Biochemist: The target is a sulfurtransferase from Thiomicrospira, possibly just one domain. Its site spans helices, strands and loops, mixing hydrophobic and charged side chains.

Target sequence: MKLKNALAGLLLSAGMITSANLMANALPNSPAPAPERESHQIPQGLYISPEQAYEMINSDDNAFLVDVRTPEEWMFVGYSPLAKIMLPSVMFDYSQMDTVQNMPRYMPVPHPNWIGEFEERLMDLGADQNSKFIIMCRSASERAAPMARILDQYGYKNVYLLLGGFEGGVVREGDKKGFRLIDGWKNSGMPWTYDIDPEIVYFKKYGVTYE

Starting minibinder, 67 residues: DDDDDDDDELAEFYIELSLFKQKLKKKSGLSLSIKGISDDVRKKLYKAFKKGDYESMEKLLEEVAKQ

How do they meet?

Structural biologist: The binder's first helix lies across target V90, P108, P110 and P146. Its acidic N-terminal loop reaches target arginines, and its second helix touches target V100. All structures and binding effects here come from computation, not experiment.

Biochemist: Take L10M with L19A, in the first helix. Binder L10 rests against target D98, Q101, R105 and P108, and L19 against I150.

Structural biologist: The modelled interaction gets weaker. Methionine keeps the same partners, but A19 loses target I150, so reduced hydrophobic contact may contribute.

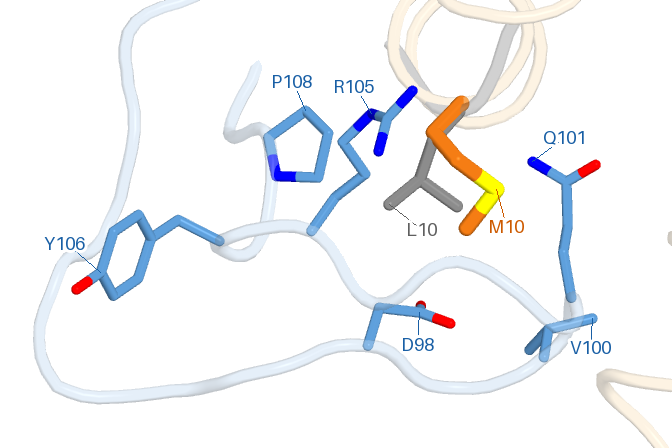
L10M beside target D98, Q101, R105 and P108, with the old side chain gray, the new one orange and target residues blue. Only one of the repeated predictions is pictured each time, with dashes for its possible hydrogen bonds; the text goes by what most predictions agree on, which may be fewer bonds.

Biochemist: What about L10A with D6G? In the binder's loop, D6 pairs with target R180 and makes a backbone hydrogen bond to Q101.

Structural biologist: This variant is predicted to bind worse. G6 keeps the hydrogen bond without the salt bridge, and A10 reaches only target R105. Either loss could matter.

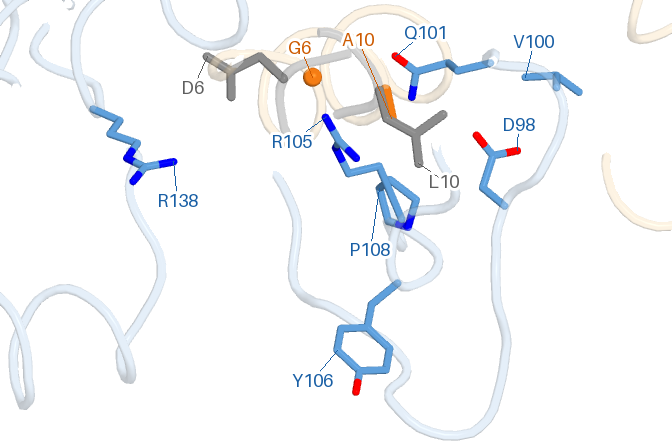
L10A and D6G near target D98, Q101, R105 and P108.

Biochemist: And D8S with E16R? These first-helix acids pair with target R143 and R149 respectively; D8 also touches R138 and E142.

Structural biologist: They are predicted to be harmful together. Both salt bridges disappear, R16 only grazes the target, and the binder shifts. The acids probably help position the helix.

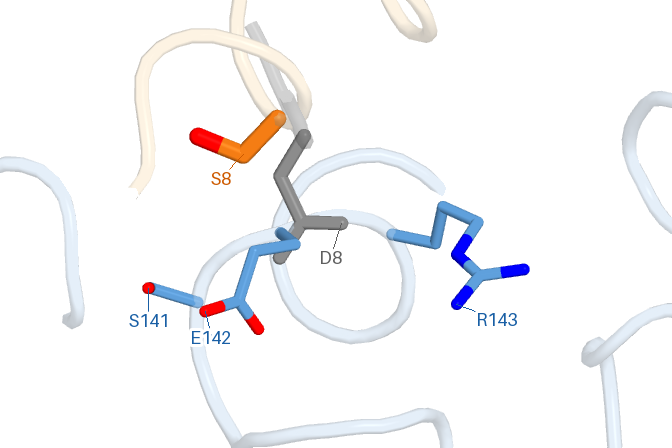
D8S near target E142 and R143, with the old binder overlaid on the new pose.

Biochemist: Next, D5N with D7F. Binder D5 makes a backbone hydrogen bond to target R105, while D7, on the helix, forms a salt bridge with it.

Structural biologist: The modelled interaction gets stronger, making this the current lead. N5 keeps the backbone bond and touches target Q101, while F7 settles against F92 and P108. Aromatic packing plausibly outweighs the salt bridge, though neither mutation is isolated.

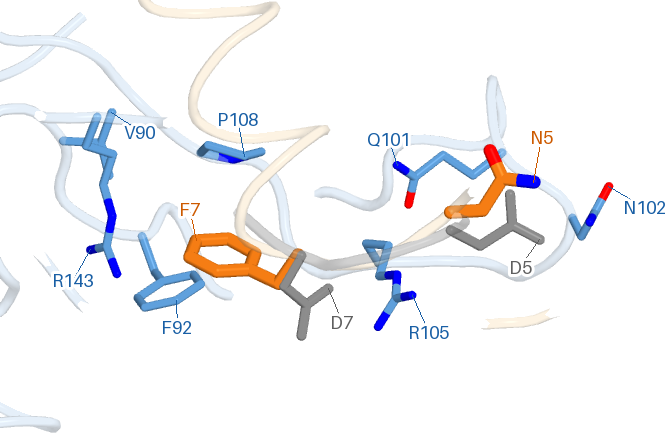
D7F and D5N among target F92, Q101, R105 and P108.

Biochemist: On that background, what do L10D and E12D do? Binder L10 sits beside target D98 and P108, and E12 against E142.

Structural biologist: Predicted binding is far worse. No reliable pose emerges, so the new contacts are unknown. Burying an acid near target D98 may be costly.

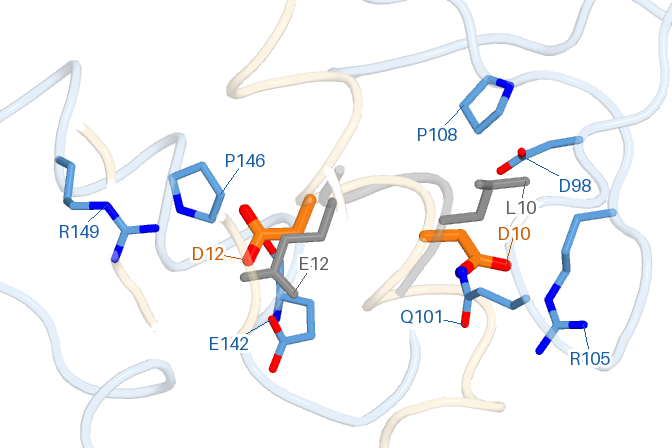
L10D and E12D with target D98, R105, P108 and E142.

Biochemist: Suppose L10M comes with Y14N. A helical turn beyond L10, binder Y14 hydrogen-bonds to target D98 and covers M107, P108 and P110.

Structural biologist: That is predicted to be harmful. N14 keeps the hydrogen bond but loses target M107, and M10 loses Q101. The ring's broad surface may matter beyond its hydroxyl.

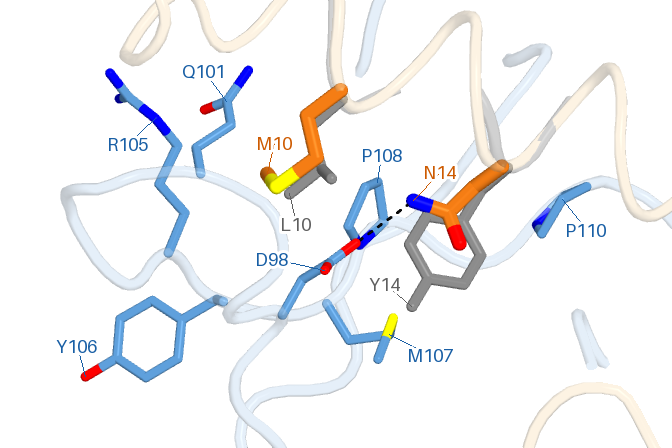
L10M and Y14N near target D98, M107, P108 and P110.

Biochemist: How about E12Q with Y46F? Binder E12 touches target E142; Y46, in the second helix, touches V100 and hydrogen-bonds to Q101.

Structural biologist: The pair is predicted to be harmless but brings no clear gain, so it isn't kept. Q12 adds target P146, and F46 retains its packing without the hydrogen bond, suggesting that hydroxyl is dispensable.

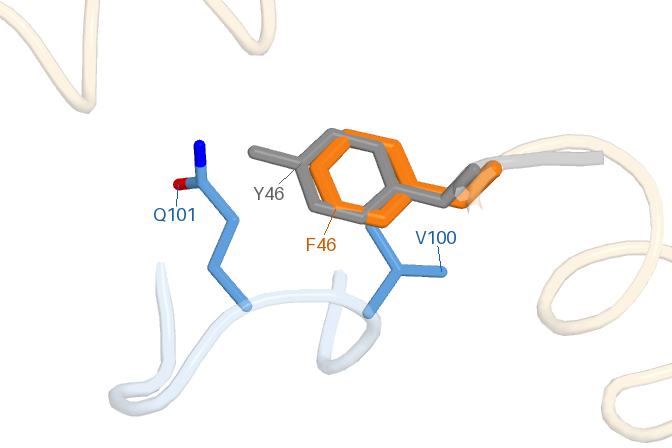
Y46F beside target V100 and Q101.

Biochemist: And D3Y with Y14R? Binder D3, in the loop, pairs with target R172, while Y14 bonds to D98.

Structural biologist: The modelled interaction weakens. Y3 touches target R172 without a salt bridge. R14 keeps much of the tyrosine's packing but trades target D98 for the P108 backbone. Either lost polar contact could be responsible.

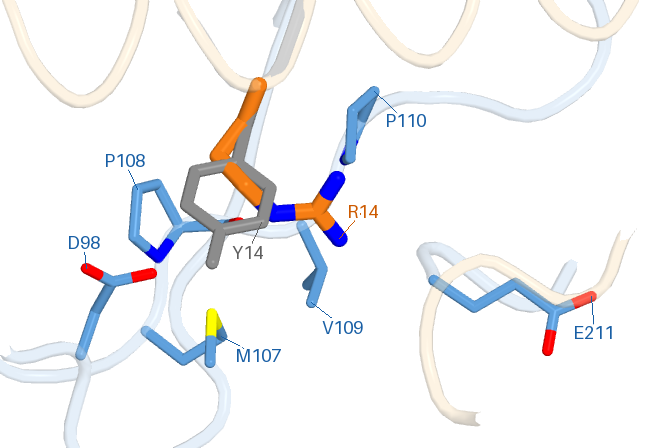
Y14R among target D98, M107, P108 and P110.

Biochemist: What if D3Y instead accompanies L10K, replacing the leucine beside target D98, R105 and P108?

Structural biologist: This variant is predicted to bind far worse. Y3 has no stable partner. K10 gains a salt bridge to target D98 and hydrogen bonds to nearby backbone, but leaves Q101 and P108. Those bonds may not repay the cost of stripping water from lysine.

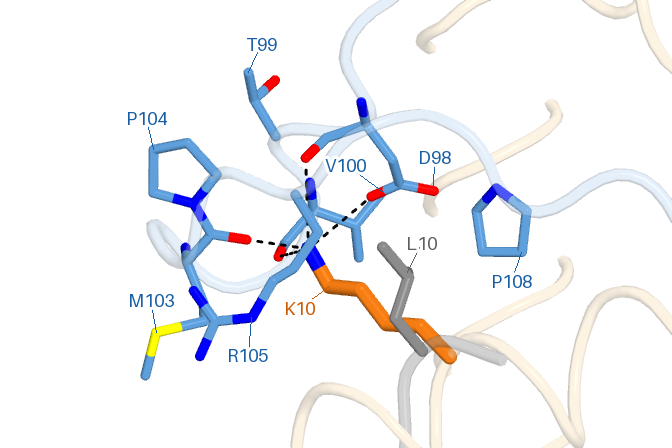
L10K near target D98, V100, M103 and R105.

Biochemist: Consider A11Y with E12N. In the binder's first helix, A11 faces target V90 and R143, and E12 meets E142.

Structural biologist: The prediction is weaker binding. Y11 adds target F92 and N12 hydrogen-bonds to E142, but binder F7 loses target P108. The tyrosine may crowd its neighbour.

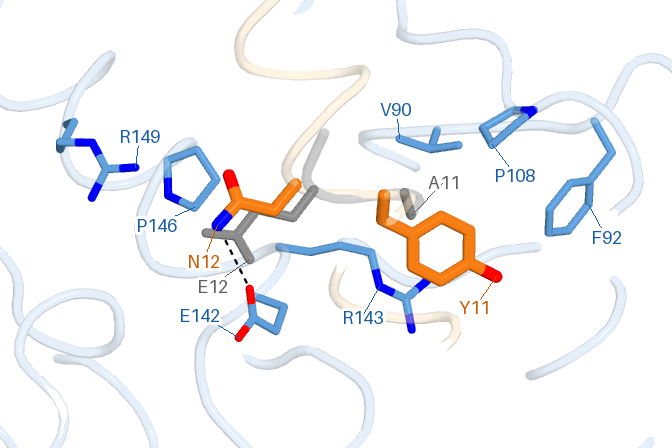
A11Y and E12N near target V90, F92, E142 and R143.

Biochemist: What of D3E with K43I? Binder D3 pairs with target R172, while K43, in the second helix, just brushes V100.

Structural biologist: Together they are predicted to be harmful. I43 remains marginal, E3 loses the salt bridge, and binder N5 loses its backbone bond to target R105. Charge alone seems insufficient to hold this loop in place.

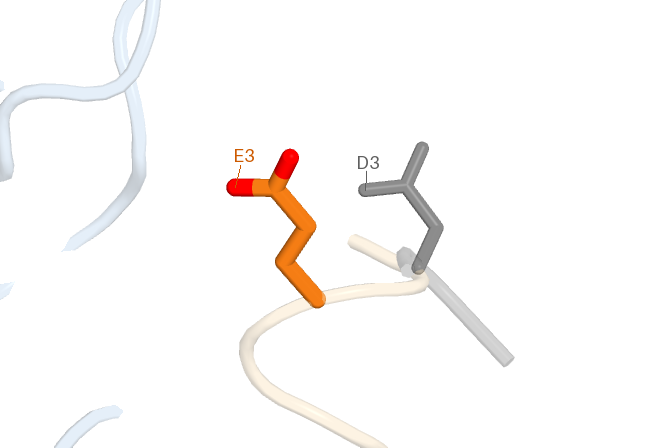
D3E, with the old binder overlaid on the new pose and no target residue close enough to draw.

Biochemist: And D6N with K21L? Binder D6 makes its backbone bond to target Q101; K21, on the first helix, skims E211.

Structural biologist: Predicted binding is essentially unchanged, and the current lead stays. N6 preserves the bond, while L21 has no lasting contact. Neither charge appears essential.

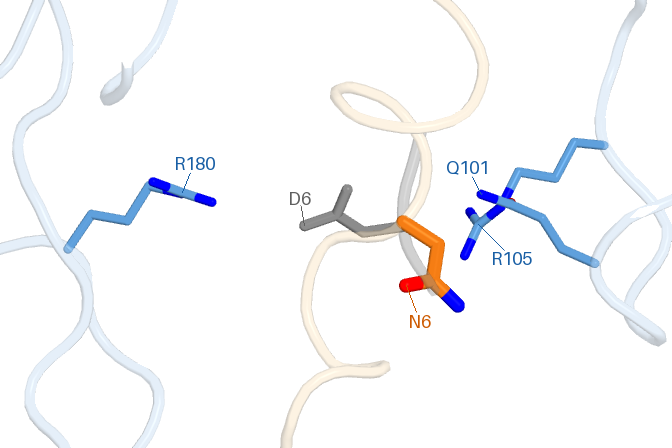
D6N near target Q101, R105 and R180.

Biochemist: Now E9V with E12R, both in the first helix. Binder E9 lightly touches target R37, Q101 and E142, and E12 lies against E142.

Structural biologist: The modelled interaction gets much stronger, and both mutations join the current lead. V9 rests on target E142. R12 forms a salt bridge with E142, hydrogen-bonds to the target's S39 backbone and touches P146, despite R149 nearby. Replacing two acids near an acid probably turns repulsion into attraction, though their contributions can't be separated.

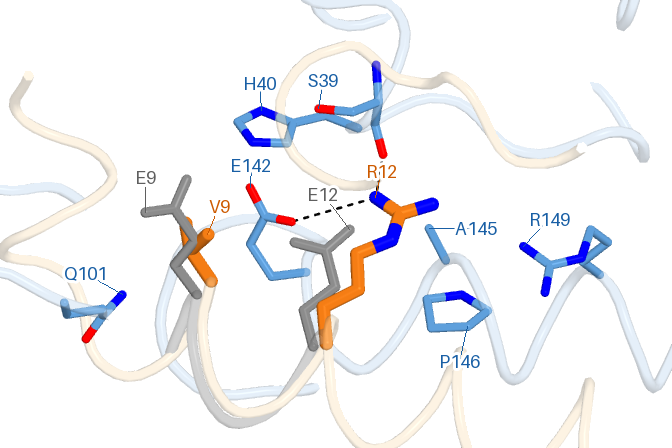
E12R and E9V among target S39, E142, P146 and R149.

Biochemist: From there, what about R12Y with Q22L? Binder R12 holds target E142 and S39; Q22, further along the helix, hydrogen-bonds to the P112 backbone.

Structural biologist: That variant is predicted to bind worse. Y12 bonds to target R149 but loses S39 and the salt bridge, while L22 only grazes P112. Packing apparently cannot replace those polar links.

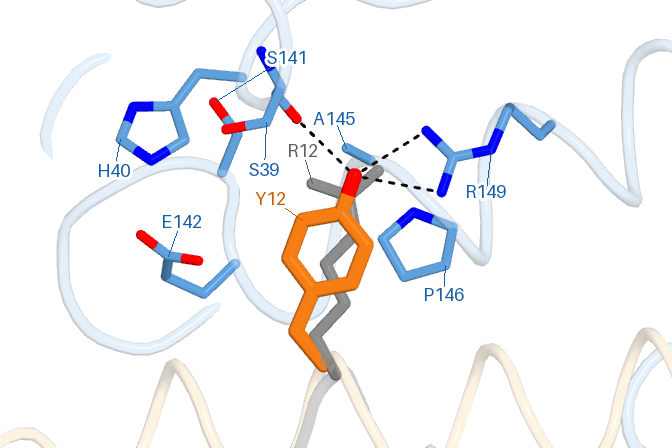
R12Y near target S39, E142, P146 and R149.

Biochemist: And A11V with Q22F? Binder A11 now touches target R143, and Q22 has that bond to P112.

Structural biologist: The modelled interaction gets much weaker. V11 adds target V90 and F92, yet binder F7 loses target P108, as with A11Y. F22 forfeits the hydrogen bond. Crowding and the missing bond may both contribute.

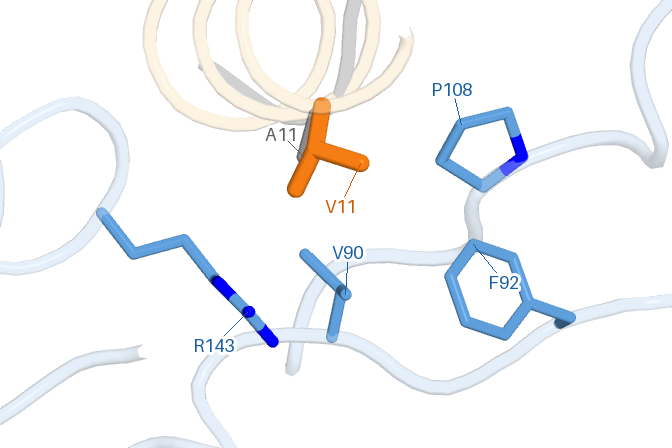
A11V among target V90, F92, P108 and R143.

Biochemist: How do D4N and I15L fare? Binder D4 bonds backbone to backbone with target N102, while I15, on the helix, contacts S89, V90, R143 and P146.

Structural biologist: They are predicted to be harmful. N4 adds a hydrogen bond to target N102, and L15 additionally reaches P110 and M147. Binder Q22 loses its bond to target P112, but the contacts don't clearly explain the result.

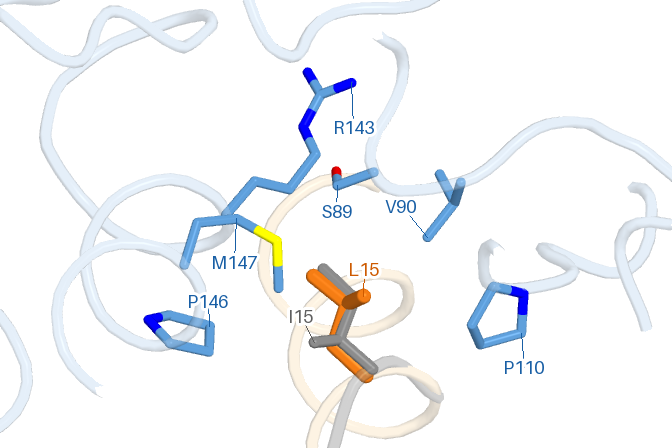
I15L among target V90, P110, P146 and M147.

Biochemist: Which design is best overall?

Structural biologist: The one carrying D5N, D7F, E9V and E12R, which is predicted to bind far better than the start, with a confidently modelled interface.

Final sequence: DDDDNDFDVLARFYIELSLFKQKLKKKSGLSLSIKGISDDVRKKLYKAFKKGDYESMEKLLEEVAKQ

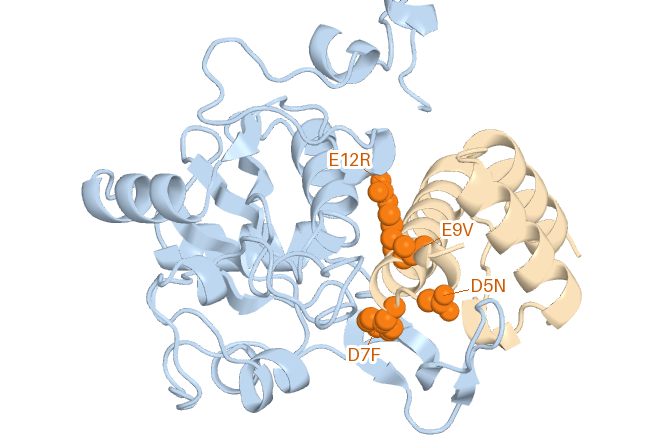
The final complex, with the target pale blue, the binder pale orange and the mutated side chains as orange spheres.

Biochemist: So what does this target want from a binder?

Structural biologist: The predictions favor a hydrophobic helix face: aromatic F7 against target F92, L10 and Y14 around target P108, a small A11, and I15 between target V90 and P146. Around it they favor matched charges, with binder D8 and E16 facing target R143 and R149, and binder R12 facing target E142 beside an uncharged V9. Binder D3, the loop's backbone bonds and a polar Q22 appear to secure the ends.

Because the mutations come in pairs, single-position lessons remain inferences. Still, the predictions argue against charging or shrinking binder position 10, enlarging 11, replacing the ring at 14, or removing the acids at 8 and 16. Even conservative swaps that add contacts can weaken the modelled interaction.